Interviewer: The target is the C-type lectin domain of C-type lectin domain-containing protein 38 from Caenorhabditis elegans. The site is mostly loops, with a few strand residues, and the binder is an antibody Fv.

Target sequence: VGTKCGKLVSSNQPRTEADSICKGYGGSTLFSVRNEQETRDMLDFVKDSNIDFLWTGLVCNQTARTSCIWDVKSGTTADYNNFADGFPNVVYGYCIYFIVTGNSAGQWGSEQCSQLMNFVCE

Starting binder: VH: EVQLVQSGAEVKKPGASVKVSCKASGYTFTDHDIHWVRQAPGQGLEWIGGIILVAGYAYYRRKFQGRVTMTADTSTSTVYMELSSLRSEDTAVYYCARVQREEGGLLQKADYWGQGTLVTVSS VL: DVQVTQSPSSLSASVGDRVTITCRSSQSLLTSSGHNGLSWYLHKPGKAPQLLIYDASKRYSGVPDRFSGSGSGTDFTLTISSLQPEDFATYYCLQGRSLKNTFGQGTKVEIK

Backbone model:
Amino acid sequence: VGTKCGKLVSSNQPRTEADSICKGYGGSTLFSVRNEQETRDMLDFVKDSNIDFLWTGLVCNQTARTSCIWDVKSGTTADYNNFADGFPNVVYGYCIYFIVTGNSAGQWGSEQCSQLMNFVCE
Amino acid sequence: EVQLVQSGAEVKKPGASVKVSCKASGYTFTDHDIHWVRQAPGQGLEWIGGIILVAGYAYYRRKFQGRVTMTADTSTSTVYMELSSLRSEDTAVYYCARVQREEGGLLQKADYWGQGTLVTVSS
Amino acid sequence: DVQVTQSPSSLSASVGDRVTITCRSSQSLLTSSGHNGLSWYLHKPGKAPQLLIYDASKRYSGVPDRFSGSGSGTDFTLTISSLQPEDFATYYCLQGRSLKNTFGQGTKVEIK
Repeated sequence: VGTKCGKLVSSNQPRTEADSICKGYGGSTLFSVRNEQETRDMLDFVKDSNIDFLWTGLVCNQTARTSCIWDVKSGTTADYNNFADGFPNVVYGYCIYFIVTGNSAGQWGSEQCSQLMNFVCE
Repeated sequence: EVQLVQSGAEVKKPGASVKVSCKASGYTFTDHDIHWVRQAPGQGLEWIGGIILVAGYAYYRRKFQGRVTMTADTSTSTVYMELSSLRSEDTAVYYCARVQREEGGLLQKADYWGQGTLVTVSS
Repeated sequence: DVQVTQSPSSLSASVGDRVTITCRSSQSLLTSSGHNGLSWYLHKPGKAPQLLIYDASKRYSGVPDRFSGSGSGTDFTLTISSLQPEDFATYYCLQGRSLKNTFGQGTKVEIK
């Protein structure tokens, strides 16, 4: 998104499998959104794709929810935090997804890492 | 005893909105999710959406996105489903269901159901 | 979205018959921990749906032993070993493997 090439993968996968698939594309990773512009670019990229949720490259500490780091180690939630209200939430998990539709579009939720979602490699 | 008691039947005109309530009792309200399901005449069951009560987060089937809103009032242990811009095809019986998550949150079972609320949309 | 398809759409059977209903998913419902996000419900007109089976094969409390579920991954079966008069109903599978759930189209079981 923006200056990065993105590849939408329309199969639903657990986060660990999604991450492995992206890395198989010659060093790609699950996408990151580090500012409002990247968030808007991702929403535009997946519009009309019939996708509701996307796994992200955001990894949160299970014991310290405010301590989340993107897979590529280039930013944290201290720099940009777009969690939807009530997330992250330990009851639902520590793997972070991007919401594509509805009033929370562009915001993030948390879910079990084995949950099935689409994803974007970048 | 776990109970889900829904509000009564509604008759609406096309273009209007309807708000159905579902009052839960017999358990700690925020311990479980509430989902909404409907059945139109001659049709099967259709999942509409759910609300994660501990987080206050609702999510919906795409066909309802933009027309449905699910909210909760924890002080009365009541969930509301509001469906706007009603059409004749929205005529259905609407059910709320308590959904228990097990096995790390991945297994879902809708073990208790409301009695159903008939919503009729007619000219 | 994960889709589930039931077969048959309807069937007629006599009291005492063995009834088999299948549910096929567009993708695997199996988790890495060995659980399946598939449940079965019974629905009669004028009544709320009733949970029969969850996790593909686990019978919900109070459900008679004649109901059993089997299968894993993409193919699942509900079996009624000896049909009773009260089993006349429509049966639904529901996938809950993805965040947004999906019902099968239903199987109406009619008593001859």

Designer: HC and LC mark the binder's heavy and light chains, numbered sequentially along each. All the structures and outcomes here are computed predictions, untested by experiment.

Interviewer: The first step is HC L106Y with LC K100H. How does its predicted affinity compare with the start?

Designer: It falls far short. Originally, HC Leu106 rests against target Gln112 and Ser114, while LC Lys100 touches target Phe53 and forms a salt bridge with Asp52. The variant cannot be placed reliably, so neither swap can be singled out. The start remains the parent sequence, the best design so far.

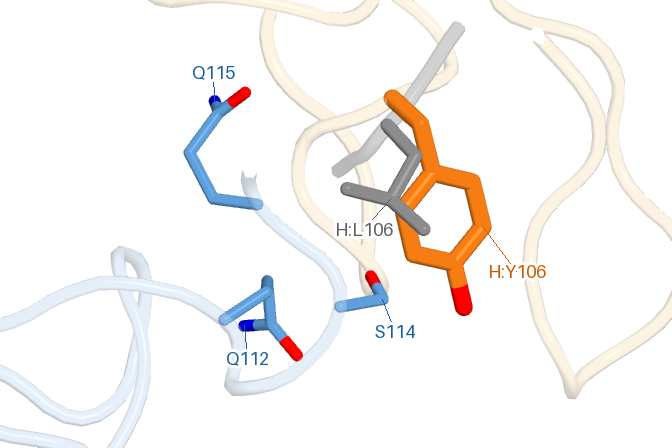
HC L106Y beside target Gln112, Ser114 and Gln115, with the old side chain gray, the new one orange and target residues blue. These views use one predicted model apiece and draw its polar contacts as dashes; the text follows the consensus of the predictions, so the two can differ.

Interviewer: Does HC R101Y/L106T push affinity up or down?

Designer: Far down, by prediction, with no dependable binding arrangement. HC Arg101 lies against target Tyr92 and pairs with Glu111. Tyrosine cannot supply that positive charge, a plausible cost, although position 106 changes too.

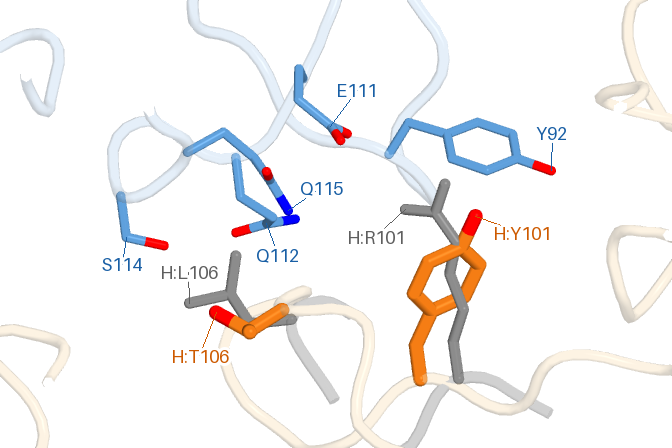
HC R101Y/L106T with target Tyr92, Glu111, Gln112 and Ser114.

Interviewer: Does HC D33Y/L106V retain less affinity than the parent sequence?

Designer: Yes, it is predicted to retain less. HC Asp33 hydrogen-bonds to target Tyr92, whereas tyrosine only leans on it. The shorter HC Val106 merely grazes target Ser114 and Gln115. A new hydrogen bond from HC Arg101 to the target's Val91 backbone apparently cannot compensate.

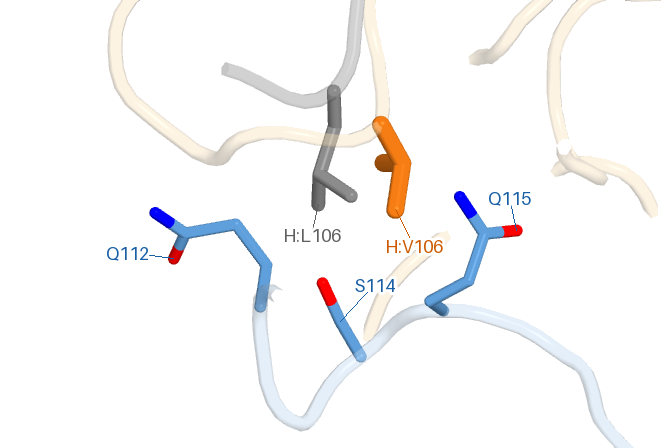
HC L106V near target Gln112, Ser114 and Gln115.

Interviewer: Is binding impaired by HC L106E with LC L99M?

Designer: Not at all; predicted binding is enhanced. HC Glu106 trades leucine's packing for a hydrogen bond to target Ser114. LC Met99 keeps the contact with target Phe53 and the backbone hydrogen bond to Gln115, and adds packing against Tyr97, Gln115 and Met117. Glutamate may suit the polar loop, and flexible methionine may reach further across the hydrophobic patch. Both swaps enter the parent sequence.

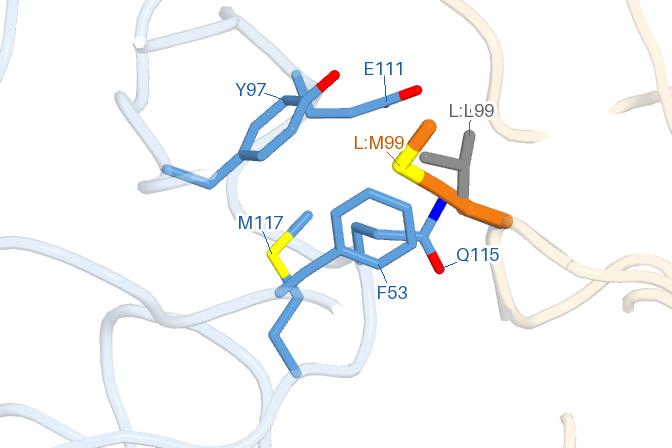
LC L99M among target Phe53, Tyr97, Gln115 and Met117.

Interviewer: How does LC M99L/K100Y compare with that new parent sequence?

Designer: Its computed affinity falls short. Back as leucine, LC residue 99 touches only target Phe53. LC Tyr100 hydrogen-bonds to target Asp52 but gives up lysine's salt bridge and Phe53 contact. Either loss could matter.

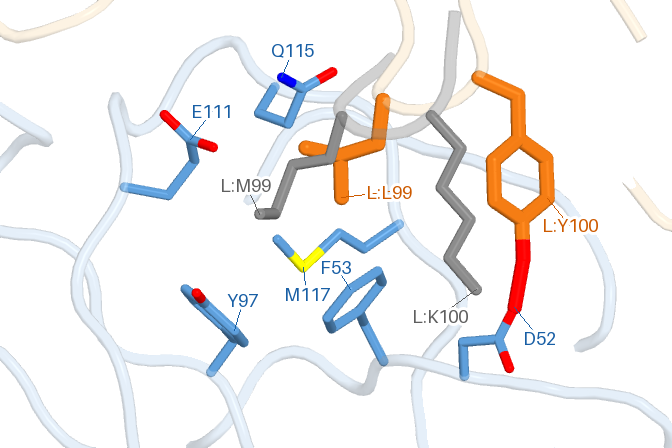
LC M99L/K100Y with target Asp52, Phe53, Tyr97 and Met117.

Interviewer: Which way does HC V54L/A55R move affinity?

Designer: Sharply down, in the model. HC Val54 fits against target Asn89 and Tyr92, and HC Ala55 against Gly86 and Phe87. Larger side chains may crowd this loop, but the variant gives no trustworthy structure to confirm that.

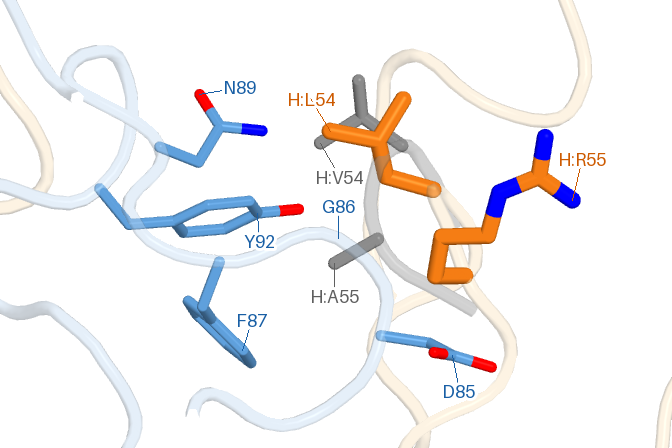
HC V54L/A55R beside target Gly86, Phe87, Asn89 and Tyr92.

Interviewer: Does HC A55Q/G104Q hold less affinity?

Designer: Yes, less is predicted. HC Gln55 keeps target Phe87 and touches Asp85 instead of Gly86. HC Gln104 loses glycine's backbone hydrogen bond to target Gln112 and only skims the surface. HC Tyr57 also leaves target Phe87, and LC Gln27 loses its bond to the target's Asn12 backbone, suggesting a wider shift in fit.

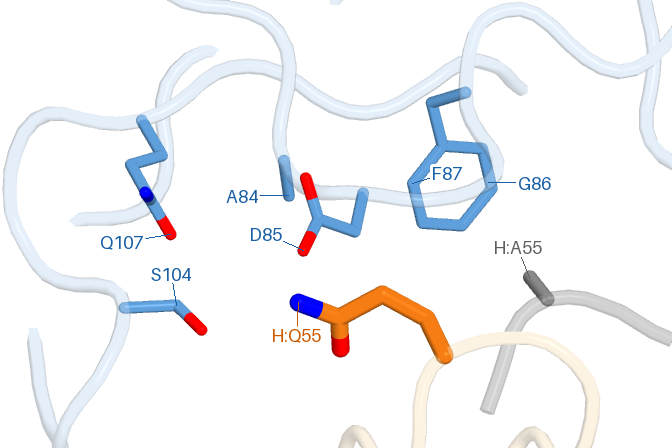
HC A55Q near target Asp85, Gly86 and Phe87.

Interviewer: Does HC D33W/I52F impair binding?

Designer: Yes, modelled binding is impaired. HC Phe52 adds target Phe87 to isoleucine's Tyr92 contact. However, HC Trp33 touches target Tyr92 without aspartate's hydrogen bond, and HC Val54 loses contact with that ring. Extra aromatic surface seems a poor exchange here.

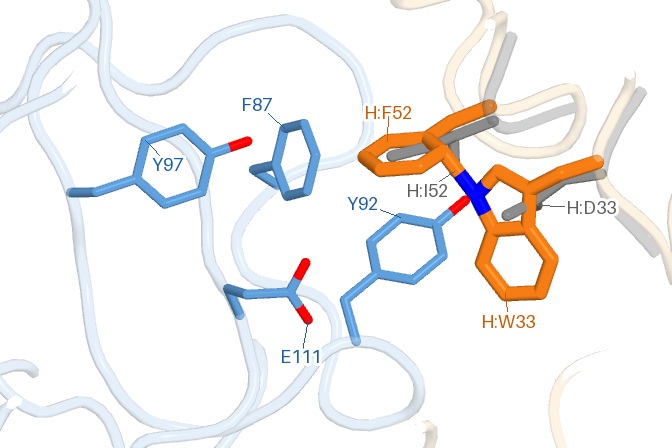
HC D33W/I52F with target Phe87, Tyr92, Tyr97 and Glu111.

Interviewer: How does HC Y57I/E103G compare in affinity?

Designer: It is predicted to outperform the parent sequence, and replaces it. HC Ile57 keeps tyrosine's contact with target Ile99 and exchanges Phe87 for Phe53, which HC Tyr59 now also reaches. This hydrophobic packing may outweigh the losses, which include HC Arg62's salt bridge to target Asp52 and HC Gly104's bond to target Gln112. HC residue 103 has no lasting contact before or after, so contacts cannot explain its contribution.

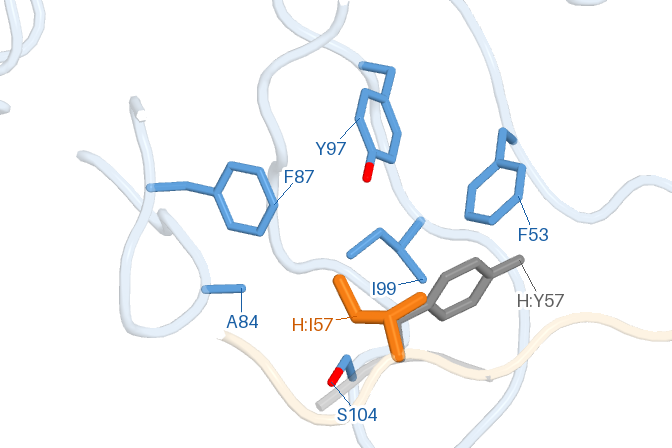
HC Y57I near target Phe53, Phe87 and Ile99, with the old binder overlaid on the new pose.

Interviewer: Does HC D33Y/I57L/G104N send affinity up or down?

Designer: Down, according to the prediction. HC Leu57 keeps target Ile99 but trades Phe53 for Tyr97. HC Asn104 makes a backbone hydrogen bond to target Gln112, which glycine only brushes. HC Tyr33 again lacks the hydrogen bond to target Tyr92, a recurring suspect, though not isolated.

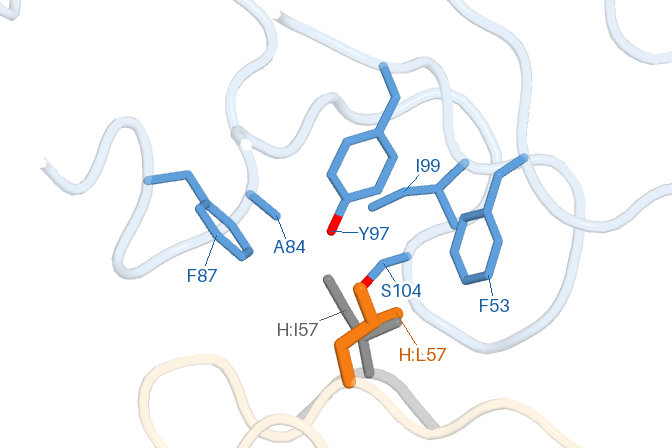
HC I57L among target Phe53, Phe87, Tyr97 and Ile99.

Interviewer: Does LC G96T/R97L retain less affinity?

Designer: No, it is expected to hold more, and both swaps carry forward. Like arginine, LC Leu97 lies against target Ser114 and Leu116. It loses the bond to Ser114's backbone, but its own backbone now bonds to Gln115 and to Leu116's backbone. LC Thr96 grazes target Gln115, where glycine has no steady contact, and LC Ser32 gains a backbone bond to target Ser114. The loops may simply align better, although HC Glu106 and LC Met99 lose their hydrogen bonds.

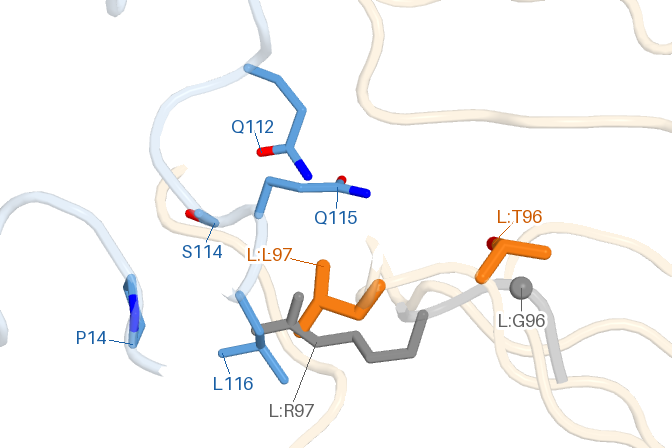
LC G96T/R97L beside target Ser114, Gln115 and Leu116.

Interviewer: Is binding impaired by HC I52V with LC L97F?

Designer: Yes, severely, in the prediction. HC Ile52 now spans target Phe87 and Tyr92, while the shorter valine reaches only Tyr92. LC Phe97 keeps leucine's packing but exchanges the backbone pairing with target Leu116 for a bond to Gln112. LC Gln27 loses its bond to target Asn12, and LC Thr31 leaves target Ser114, so the bulky ring may displace its neighbors.

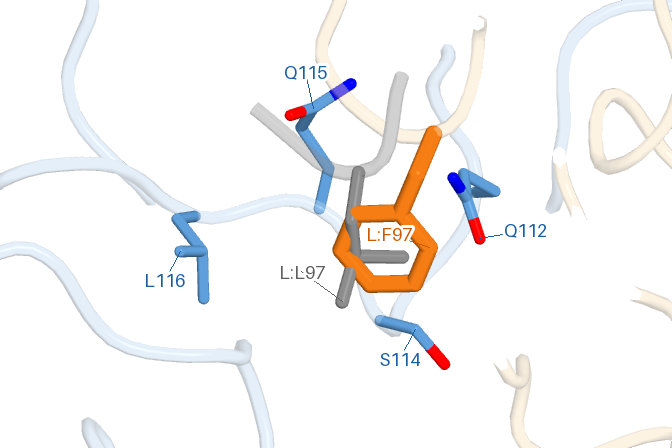
LC L97F with target Gln112, Ser114, Gln115 and Leu116.

Interviewer: How does HC G105R with LC T31R/K100T compare with the parent sequence?

Designer: It falls far short in predicted affinity, with no convincing placement. In the parent sequence, HC Gly105 pairs backbone to backbone with target Val91, LC Thr31 touches target Ser114, and LC Lys100 bridges to target Asp52. The arginines may not fit, and threonine cannot make that salt bridge.

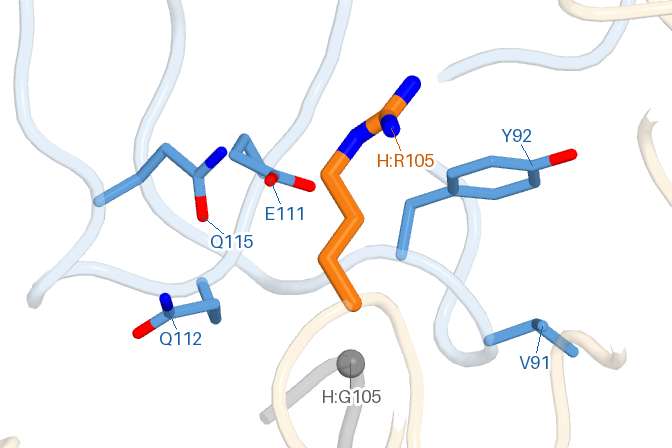
HC G105R near target Val91, Tyr92 and Glu111, with the variant overlaid on the earlier design's pose.

Interviewer: Up or down for HC D33W/V54K with LC L97T?

Designer: Far down in computed affinity. HC Asp33 and Val54 both contact target Tyr92, and LC Leu97 holds the target's Leu116 loop. Disturbing both patches could explain it, but the variant's arrangement is too uncertain to reveal new contacts.

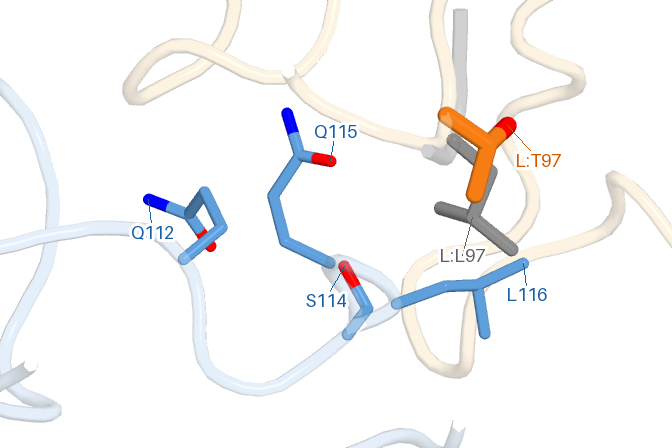
LC L97T beside target Ser114, Gln115 and Leu116.

Interviewer: Does HC V54I with LC S98T/K100H retain less affinity?

Designer: No, the model gives it more, and the swaps are kept. HC Ile54 preserves valine's contact with target Tyr92. LC Thr98, with its extra methyl, settles against target Leu116, which serine hardly reaches. LC His100 replaces the salt bridge to target Asp52 with a hydrogen bond and packing. LC Ser32 and Thr96 also gain hydrogen bonds to target Ser114 and Gln115, respectively. K100H appears in the first step too, so that setback may reflect HC L106Y or the different surroundings.

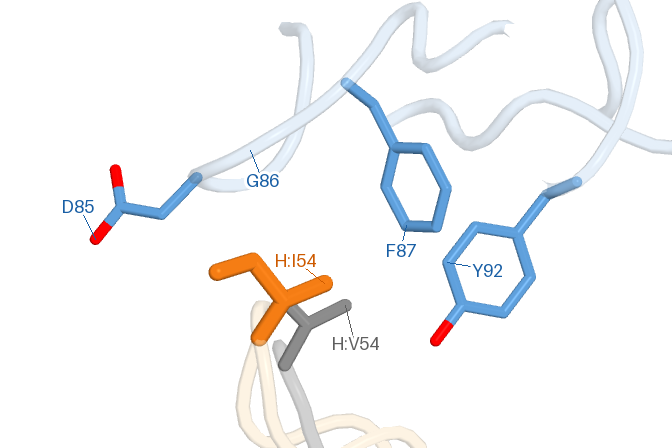
HC V54I near target Gly86, Phe87 and Tyr92.

Interviewer: Which design is best overall?

Designer: That one, predicted to bind far better than the start. It carries HC V54I/Y57I/E103G/L106E and LC G96T/R97L/S98T/L99M/K100H.

Final binder: VH: EVQLVQSGAEVKKPGASVKVSCKASGYTFTDHDIHWVRQAPGQGLEWIGGIILIAGIAYYRRKFQGRVTMTADTSTSTVYMELSSLRSEDTAVYYCARVQREGGGELQKADYWGQGTLVTVSS VL: DVQVTQSPSSLSASVGDRVTITCRSSQSLLTSSGHNGLSWYLHKPGKAPQLLIYDASKRYSGVPDRFSGSGSGTDFTLTISSLQPEDFATYYCLQTLTMHNTFGQGTKVEIK

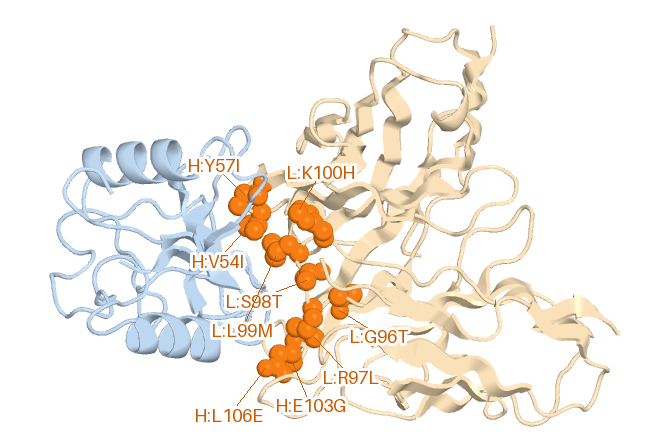
The whole final complex, with the target pale blue, the binder pale orange and side chains that differ from the start as orange spheres.

Interviewer: What does this target want from a binder?

Designer: The predictions favor aliphatic side chains against its aromatic residues: isoleucines at HC 52, 54 and 57 covering target Tyr92, Phe87 and nearby Ile99, and methionine at LC 99 against target Phe53 and Met117. They keep polar partners too, with HC Asp33 for target Tyr92, HC Arg101 for target Glu111, and histidine or lysine at LC 100 for target Asp52. Along the target's loop from Gln112 to Leu116, they favor HC Glu106, LC Leu97 and LC Thr98, supported by backbone hydrogen bonds.

They disfavor designs with aromatics at HC 33 or larger residues replacing HC Ala55, Gly104 or Gly105. Because every step combines swaps, each single-position preference remains an inference.